The target was a metallopeptidase domain-containing protein from a Candidatus Woesearchaeota archaeon, and the sequence used may represent a single domain. The site was a mostly helical surface on which hydrophobic side chains lay among polar and acidic ones.

Target sequence: MEKRIIALARKAFHLFPHKIDEPKFKVLERDEFEDLLLKSPIIKHHKEDIDFSPALSCFKGDNVEVCFCPEIIRHFNEKDDFIIALALHELYHIWNRIMVNSEEEAIMSENLVHYELGKDFPEYAKLLY

Starting minibinder, 79 residues: MSKRLKDYLRKFIPVLVKKYKEISWNEVMDAVMSVLRLMKRKGYISKKTDIESLREEVEELIEELEEEGLEYGEDEEEQ

Here is the predicted structure of the unmutated complex.
């Protein structure tokens, strides 16, 4: 499962139509992944109102990591196209690079990705929205 | 439209237009309306709100932003 997720994430990177440095793609156990989610500005402000995502972007200075949780992916959708869509969604967050310190900035970041992914990859966007 | 929603859109629209230099007025309108429908689905806007009824208020907001300096397209030298 882990090797397959990483391969599909790299496929998404090669499909991505904008210039960014390739992030480090990682797979995390559920408890580690949930710890990262709880530190997210979106989850921090509205835990019960936010759709749970099985992928997350972490900005560590100039280093960017995209983290996946195989356990959560198995509960939602294990298909290749869904995993590619998750990765593309995170790549738009990296490309946009909106610093999220508030609920409003979190909403703005997600709305921008929604527009961009829907424009460039409507079939993948349908799997997420 | 609420003051909070209007204040949000006043920030979002310039971000979109700055990033997509060739975006047309109609494309901005379509993007904003799509975003409002998503926000309603997610609960940031009351389920009772008719999103289409906000179209004229969005049009007025875009006109206000244009008077404040929002521009579609760019001079080659600036971007």
């Amino acid at each position: 499962m882990e090797k397959r997720i990483i391969a599909l994430a790299r496929k998404a990177f090669h499909l991505f139509p904008h210039k960014i440095d390739e992030p480090k793609f990682k797979v995390l156990e559920r408890d580690e992944f949930e710890d990262l989610l709880l530190k997210s500005p979106i989850i921090k402000h509205h835990k019960e109102d936010i759709d749970f995502s099985p992928a997350l972007s972490c900005f560590k200075g100039d280093n960017v990591e995209v983290c996946f949780c195989p356990e959560i992916i198995r509960h939602f959708n294990e298909k290749d196209d869904f995993i590619i869509a998750l990765a593309l969604h995170e790549l738009y967050h990296i490309w946009n690079r909106i610093m999220v310190n508030s609920e409003e900035e979190a909403i703005m970041s997600e709305n921008l990705v929604h527009y961009e992914l829907g424009k460039d990859f409507p079939e993948y966007a349908k799997l997420l929205y | 439209m609420s003051k909070r929603l209007k204040d949000y859109l006043r920030k979002f629209i310039p971000v979109l237009v700055k990033k997509y230099k060739e975006i047309s007025w109609n494309e901005v309108m379509d993007a904003v309306m799509s975003v409002l429908r998503l926000m309603k689905r997610k609960g940031y806007i009351s389920k009772k709100t008719d999103i289409e009824s906000l179209r004229e208020e969005v049009e007025e907001l875009i006109e206000e932003l244009e008077e404040e300096g929002l521009e579609y397209g760019e001079d080659e030298e600036e971007q």

All structures were computed, and every change in binding reflects a model's assessment of the interface, not a measurement.

On the binder's first helix, Arg4 and Lys11 formed salt bridges with target Glu103 and Glu104, while Tyr8, Phe12 and Leu16 covered target Ile107, Met108, Asn111, Leu112 and Tyr115. Binder Lys19 and the loop residue Tyr20 reached target Trp95, Asn96 and Glu116. The second helix faced target Asn111, His114 and Tyr115, and Tyr44, in the following loop, rested on target Ile107. This design was the first template, meaning the best design so far, from which each mutant was made. All substitutions were in the binder.

Lysine 11 to arginine with phenylalanine 12 to tyrosine gave much weaker predicted binding than the template. The mutant could not be placed reliably, so the fate of the salt bridge to target Glu104 and the packing on Asn111 and Leu112 was unclear.

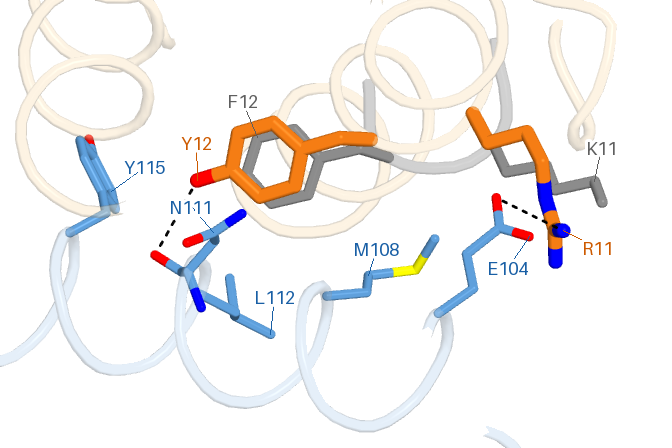
Lysine 11 to arginine and phenylalanine 12 to tyrosine, with old side chains in gray, new ones in orange, and target residues, including Glu104, Asn111 and Leu112, in blue. In every panel, a dashed line is a polar contact in that particular model; the text follows the consensus of the predictions, so the two can differ.

With lysine 11 to tyrosine and tyrosine 20 to tryptophan, modelled engagement of the target waned sharply. No dependable complex emerged. Removal of both the charge that paired with target Glu104 and the hydroxyl that bonded to Glu116 was a plausible cause.

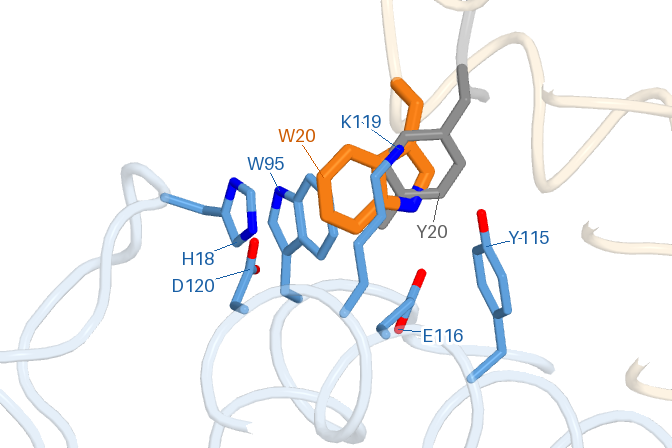
Tyrosine 20 to tryptophan, near target Trp95, Tyr115 and Glu116.

Lysine 19 to valine and tyrosine 20 to isoleucine were predicted to make the binder stick less tightly. Its position became uncertain, and neither branched hydrocarbon side chain could have reproduced the hydrogen bonds to target Asn96 and Glu116.

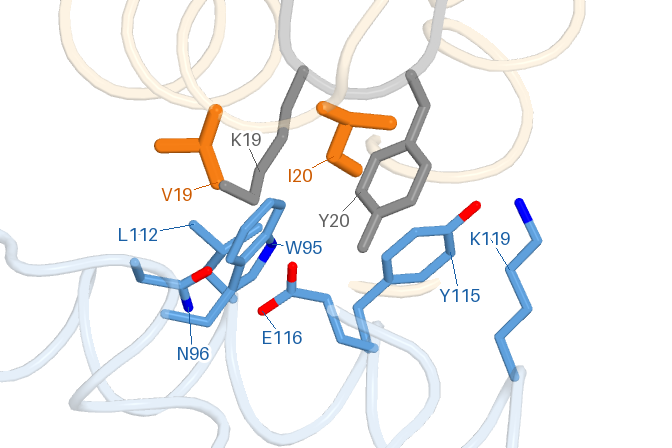
Lysine 19 to valine and tyrosine 20 to isoleucine, near target Trp95, Asn96 and Glu116.

Against the template, valine 15 to leucine with leucine 38 to tyrosine was computed to bind more weakly. The larger side chains reached further, Leu15 to target Ile98 and Leu112, and Tyr38 to target Tyr129 as well as His114. However, binder Tyr20 left target Tyr115, and binder Ser34 lost its hydrogen bond to His114, suggesting that the added bulk disturbed the fit nearby.

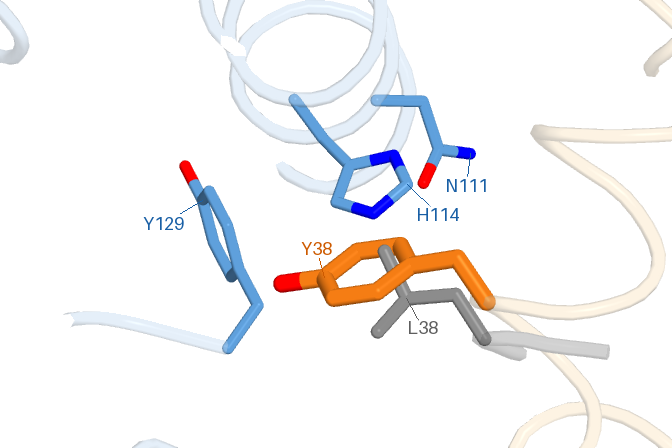
Leucine 38 to tyrosine, near target His114 and Tyr129.

Predicted engagement by the mutant combining tyrosine 8 to glutamate, tyrosine 20 to arginine and lysine 42 to methionine fell steeply. The model found no convincing arrangement. Lys42 had been peripheral, so the likelier costs were the rings lost from target Ile107 and Met108 at one end and Trp95 and Tyr115 at the other.

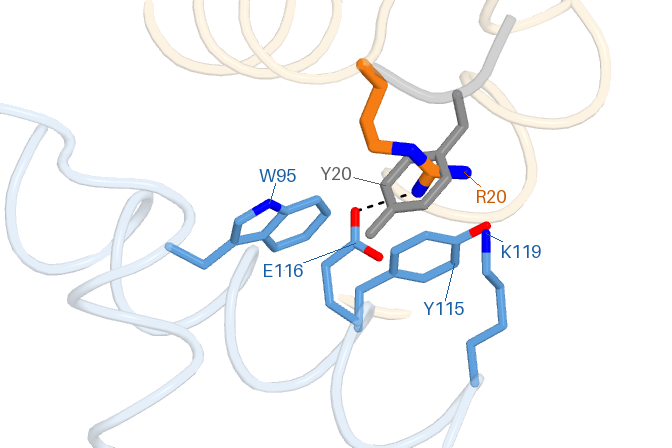
Tyrosine 20 to arginine, near target Trp95, Tyr115 and Glu116.

Phenylalanine 12 to isoleucine, lysine 19 to aspartate and tyrosine 20 to valine loosened the binder's predicted hold. It adopted a different pose, in which Ile12 kept target Leu112 but not Asn111, Asp19 only grazed target His18 and Trp95, and Val20 had no lasting partner. The shorter side chains apparently could not sustain the original arrangement.

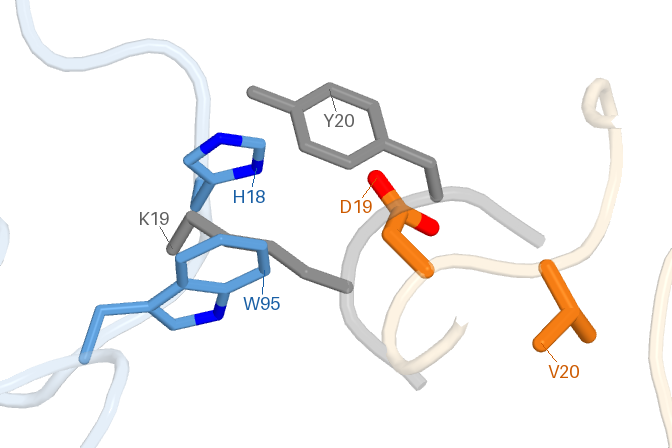
Lysine 19 to aspartate and tyrosine 20 to valine, near target His18 and Trp95, with the old binder laid onto the new pose.

Lysine 11 to histidine with tyrosine 20 to lysine was far weaker than the template in the prediction, which left the binding mode unresolved. Histidine, short and mostly neutral, was probably a poor partner for target Glu104. Lysine could complement target Glu116 in charge but offered no ring for Trp95 and Tyr115.

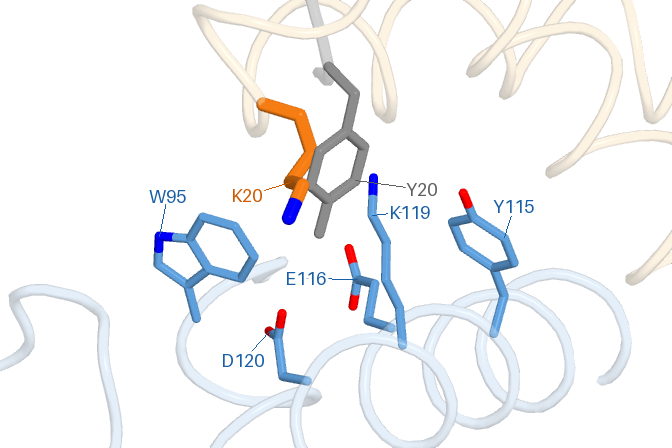
Tyrosine 20 to lysine, near target Trp95, Tyr115 and Glu116.

After phenylalanine 12 to isoleucine, leucine 38 to tryptophan and tyrosine 44 to alanine, computed engagement dropped greatly. The original residues had lain against target Asn111 and Leu112, His114, and Ile107, respectively. Without a trustworthy structure, the loss could not be traced to any one of these patches.

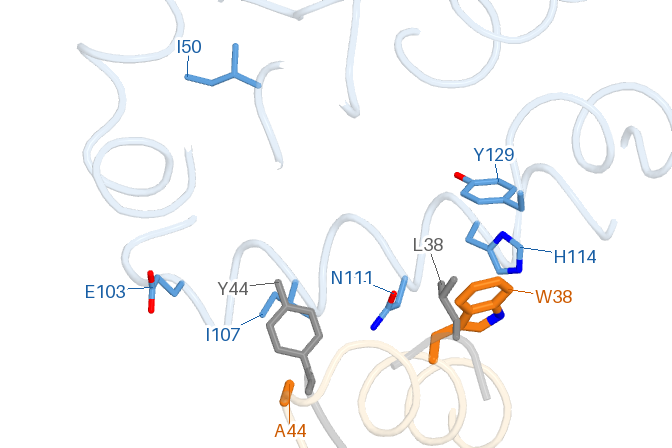
Leucine 38 to tryptophan and tyrosine 44 to alanine, near target Ile107, His114 and Tyr129.

Tyrosine 8 to phenylalanine, lysine 11 to glutamate and leucine 16 to isoleucine were expected to make the binder stick much less tightly. No clear docking resulted. The mutant lacked the hydroxyl that had bonded to target Asn111, and Glu11 may have been repelled by target Glu104.

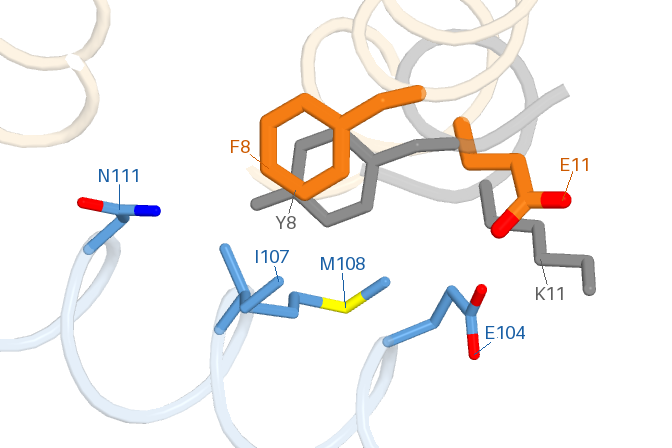
Tyrosine 8 to phenylalanine and lysine 11 to glutamate, near target Glu104 and Asn111.

Proline 14 to lysine, lysine 19 to arginine and valine 35 to alanine gave much stronger predicted binding than the template. Arg19 kept the hydrogen bond to target Asn96 and packed there in place of Trp95, while Ala35 still met target Asn111. Binder Phe12 gained target Met108 and binder Arg41 gained target Tyr129, although Ser34 lost its hydrogen bond. Position 14 made no steady contact before or after, but removing a proline may have regularized the first helix, and the smaller alanine may have eased the fit of the second. No single substitution could be credited, and all three entered the new template.

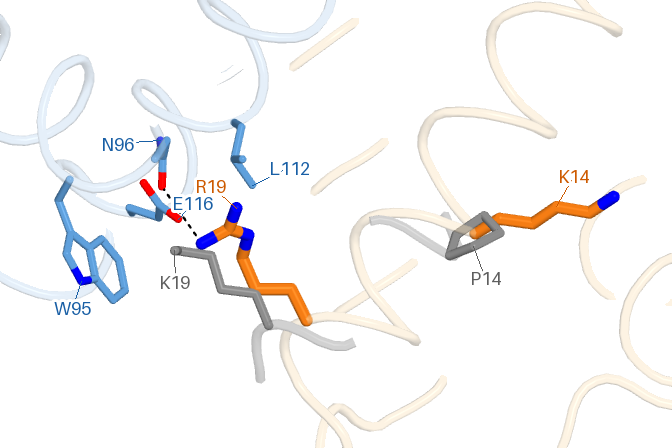
Proline 14 to lysine and lysine 19 to arginine, with target Trp95, Asn96 and Glu116.

Modelled engagement waned with serine 34 to aspartate, alanine 35 to valine and tyrosine 44 to isoleucine. Each position kept its partner, but binder Met39 lost contact with target Ile107. This was compatible with a preference for alanine at position 35, though the reversal was not tested alone.

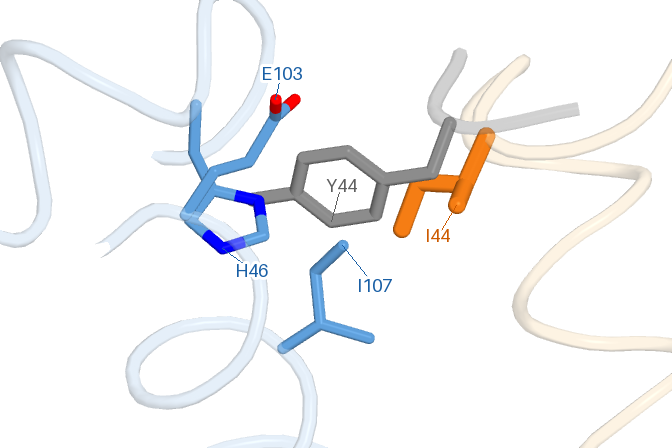
Tyrosine 44 to isoleucine, near target Glu103 and Ile107.

Lysine 11 to phenylalanine and methionine 39 to phenylalanine made the binder stick far less tightly in the model. Phe11 exchanged the salt bridge to target Glu104 for packing on Met108, and Phe39 retained target Ile107 but lost Asn111. Binder Leu16 also left target Tyr115. New contacts from binder Val15 and Ser34 evidently did not compensate.

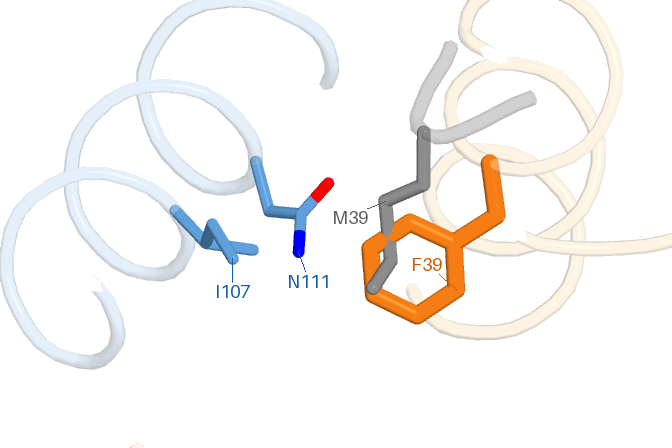
Methionine 39 to phenylalanine, near target Ile107 and Asn111.

Relative to the template, arginine 4 to glutamine, lysine 11 to threonine and arginine 19 to tyrosine weakened predicted binding. Thr11 settled on target Met108 and Tyr19 on target Ile98 and Leu112, at the expense of the polar links to Glu104 and Asn96. Stripping positive charge from the binder probably suited this acidic surface poorly.

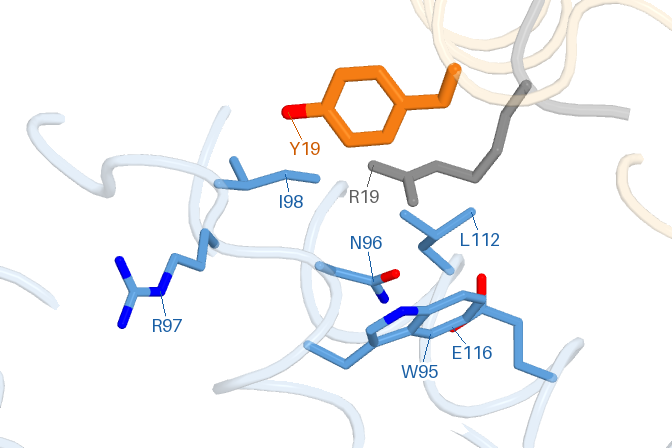
Arginine 19 to tyrosine, near target Asn96, Ile98 and Leu112.

Computed engagement by the mutant with leucine 38 to arginine and tyrosine 44 to phenylalanine declined sharply. Arg38 formed a salt bridge with target Glu110, and Phe44 touched target Glu103 as well as Ile107. However, target Tyr129 lost its packing against binder positions 38 and 41, which may have mattered more than the new charge pair.

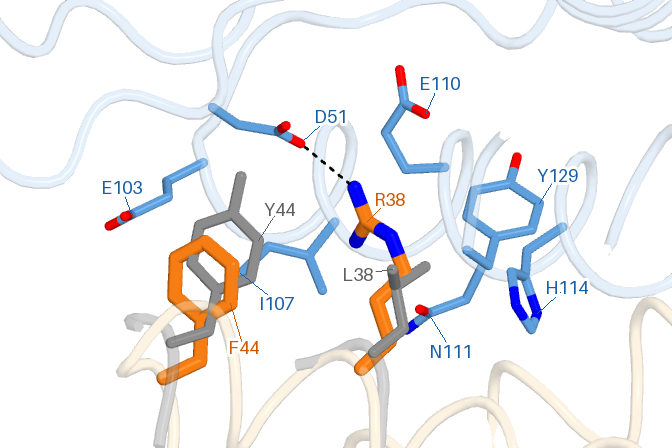
Leucine 38 to arginine and tyrosine 44 to phenylalanine, near target Ile107, Glu110 and Tyr129.

Lysine 11 to arginine and phenylalanine 12 to alanine greatly loosened the predicted hold, leaving the binder without a well-defined position. Arginine preserved the charge, whereas alanine probably left a gap where the ring had covered target Met108 and Asn111.

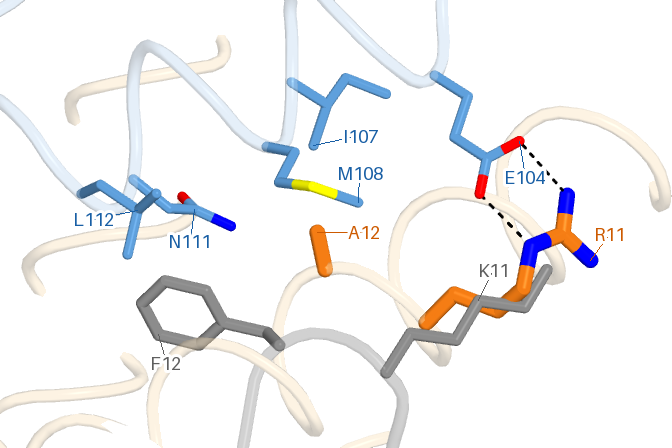
Lysine 11 to arginine and phenylalanine 12 to alanine, near target Glu104, Met108 and Asn111.

Phenylalanine 12 to leucine with tyrosine 44 to leucine was computed to bind much more weakly than the template. Leu12 kept target Met108 but no longer reached Asn111, and Leu44 stayed on target Ile107. Hydrophobic character alone thus seemed insufficient at one or both of these aromatic positions.

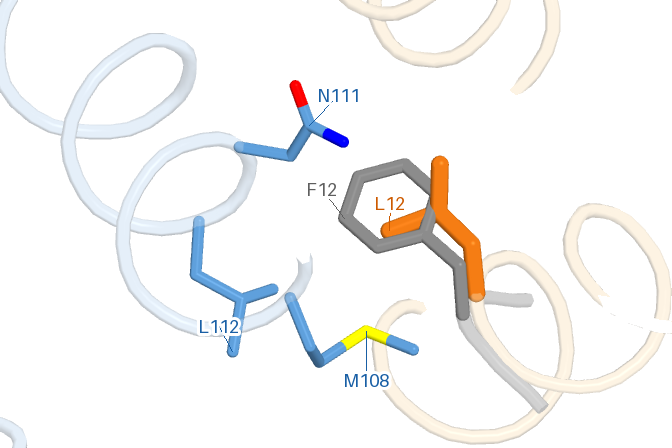
Phenylalanine 12 to leucine, near target Met108, Asn111 and Leu112.

With arginine 4 to histidine, phenylalanine 12 to tyrosine and leucine 38 to arginine, predicted engagement waned severely. His4 lost a marginal contact with target Glu103, and Arg38 gave up target Tyr129 while bonding to Asn111. Tyr12 added packing on target Leu112 and a hydrogen bond to the Asn111 backbone. The contacts did not readily explain so large a decline, although burying polar groups can cost more than their hydrogen bonds return.

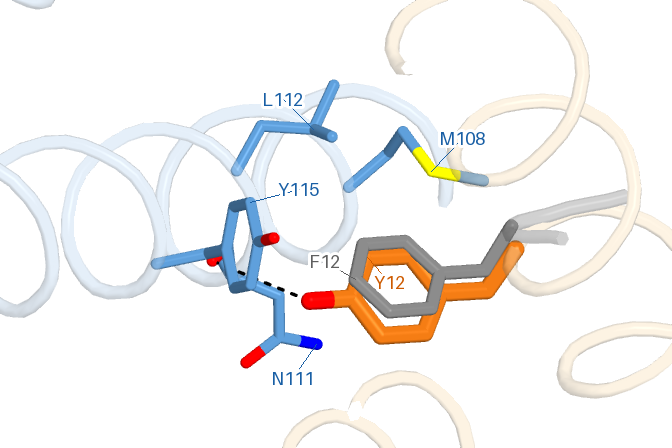
Phenylalanine 12 to tyrosine, near target Met108, Asn111 and Leu112.

Tyrosine 8 to histidine, tyrosine 20 to aspartate and alanine 31 to leucine were predicted to make the binder stick far less tightly. The complex was too uncertain to interpret directly. His8 offered less surface to target Ile107 and Met108, Asp20 may have repelled target Glu116, and Leu31 may have crowded target Tyr115.

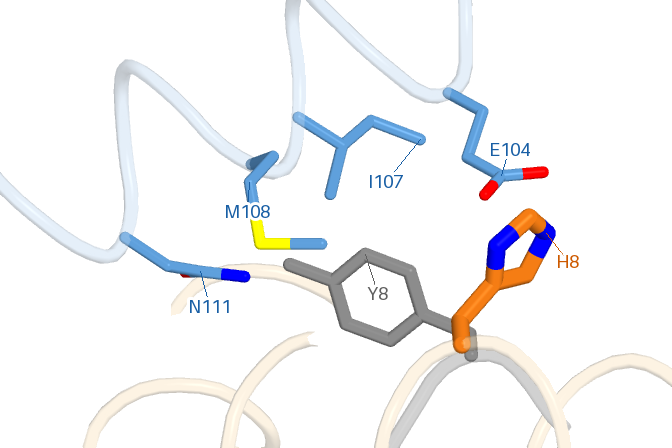
Tyrosine 8 to histidine, near target Ile107, Met108 and Asn111, with the mutant laid onto the template's pose.

Lysine 21 to proline with serine 34 to aspartate gave stronger predicted binding than the template. Asp34 packed against target His114, which serine had only brushed. Binder Tyr8 gained a hydrogen bond to the backbone of target Ile107, and binder Leu38 and Tyr44 reached target Glu110 and Glu103. Pro21, like the lysine, had no stable contact but may have stiffened the loop. Asp34 had also appeared in a mutant with weaker predicted binding, so its own contribution remained uncertain. Both substitutions were retained.

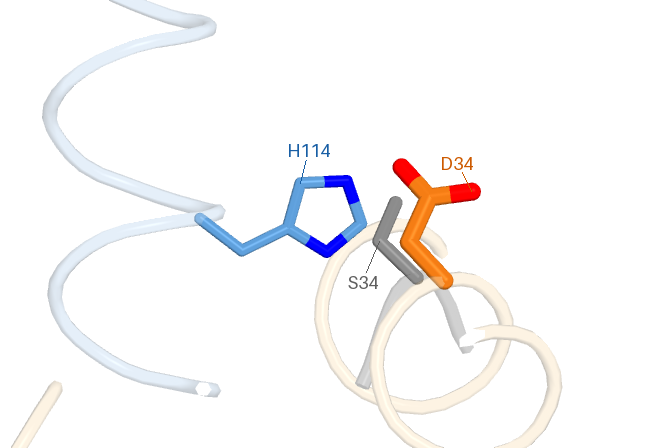
Serine 34 to aspartate, beside target His114.

This mutant was the best design overall, with a confidently modelled interface and much stronger predicted binding than the start. It carried proline 14 to lysine, lysine 19 to arginine, lysine 21 to proline, serine 34 to aspartate and valine 35 to alanine.

Final sequence: MSKRLKDYLRKFIKVLVKRYPEISWNEVMDAVMDALRLMKRKGYISKKTDIESLREEVEELIEELEEEGLEYGEDEEEQ

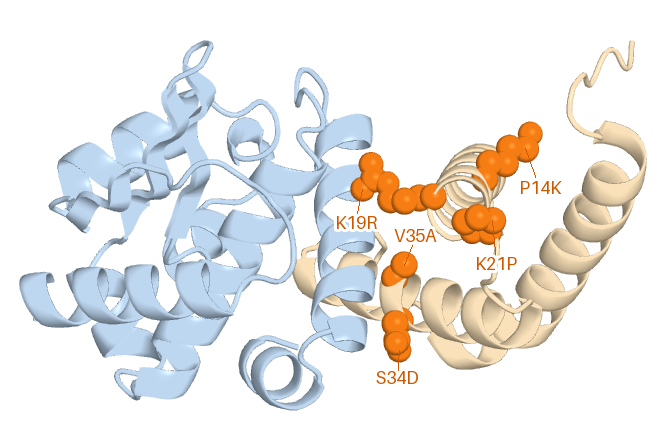
The final complex, with the target in pale blue, the binder in pale orange and side chains that differ from the start as orange spheres.

Taken together, the predictions favored an aromatic core on the binder: Tyr8 and Phe12 over target Ile107, Met108 and Asn111, Tyr20 against target Tyr115 with a hydrogen bond to Glu116, and Tyr44 on target Ile107. Around this core they favored positive charge, with binder Arg4, Lys11 and Arg19 finally pairing with target Glu103, Glu104 and Glu116. On the second helix, the preferred design had small residues at positions 31 and 35, Asp34 beside target His114, Leu38 and Arg41 on target Tyr129, and a flexible Met39 across target Ile107 and Asn111. It had proline in the loop at position 21 and none within the first helix.

Because substitutions were always combined, these preferences were inferences for any single position. The predictions disfavored mutants that replaced Lys11, altered the core aromatics even conservatively, or put a larger or charged residue at position 38. Additional contacts generally brought no predicted benefit when the existing aromatic packing or the salt bridge to target Glu104 was given up.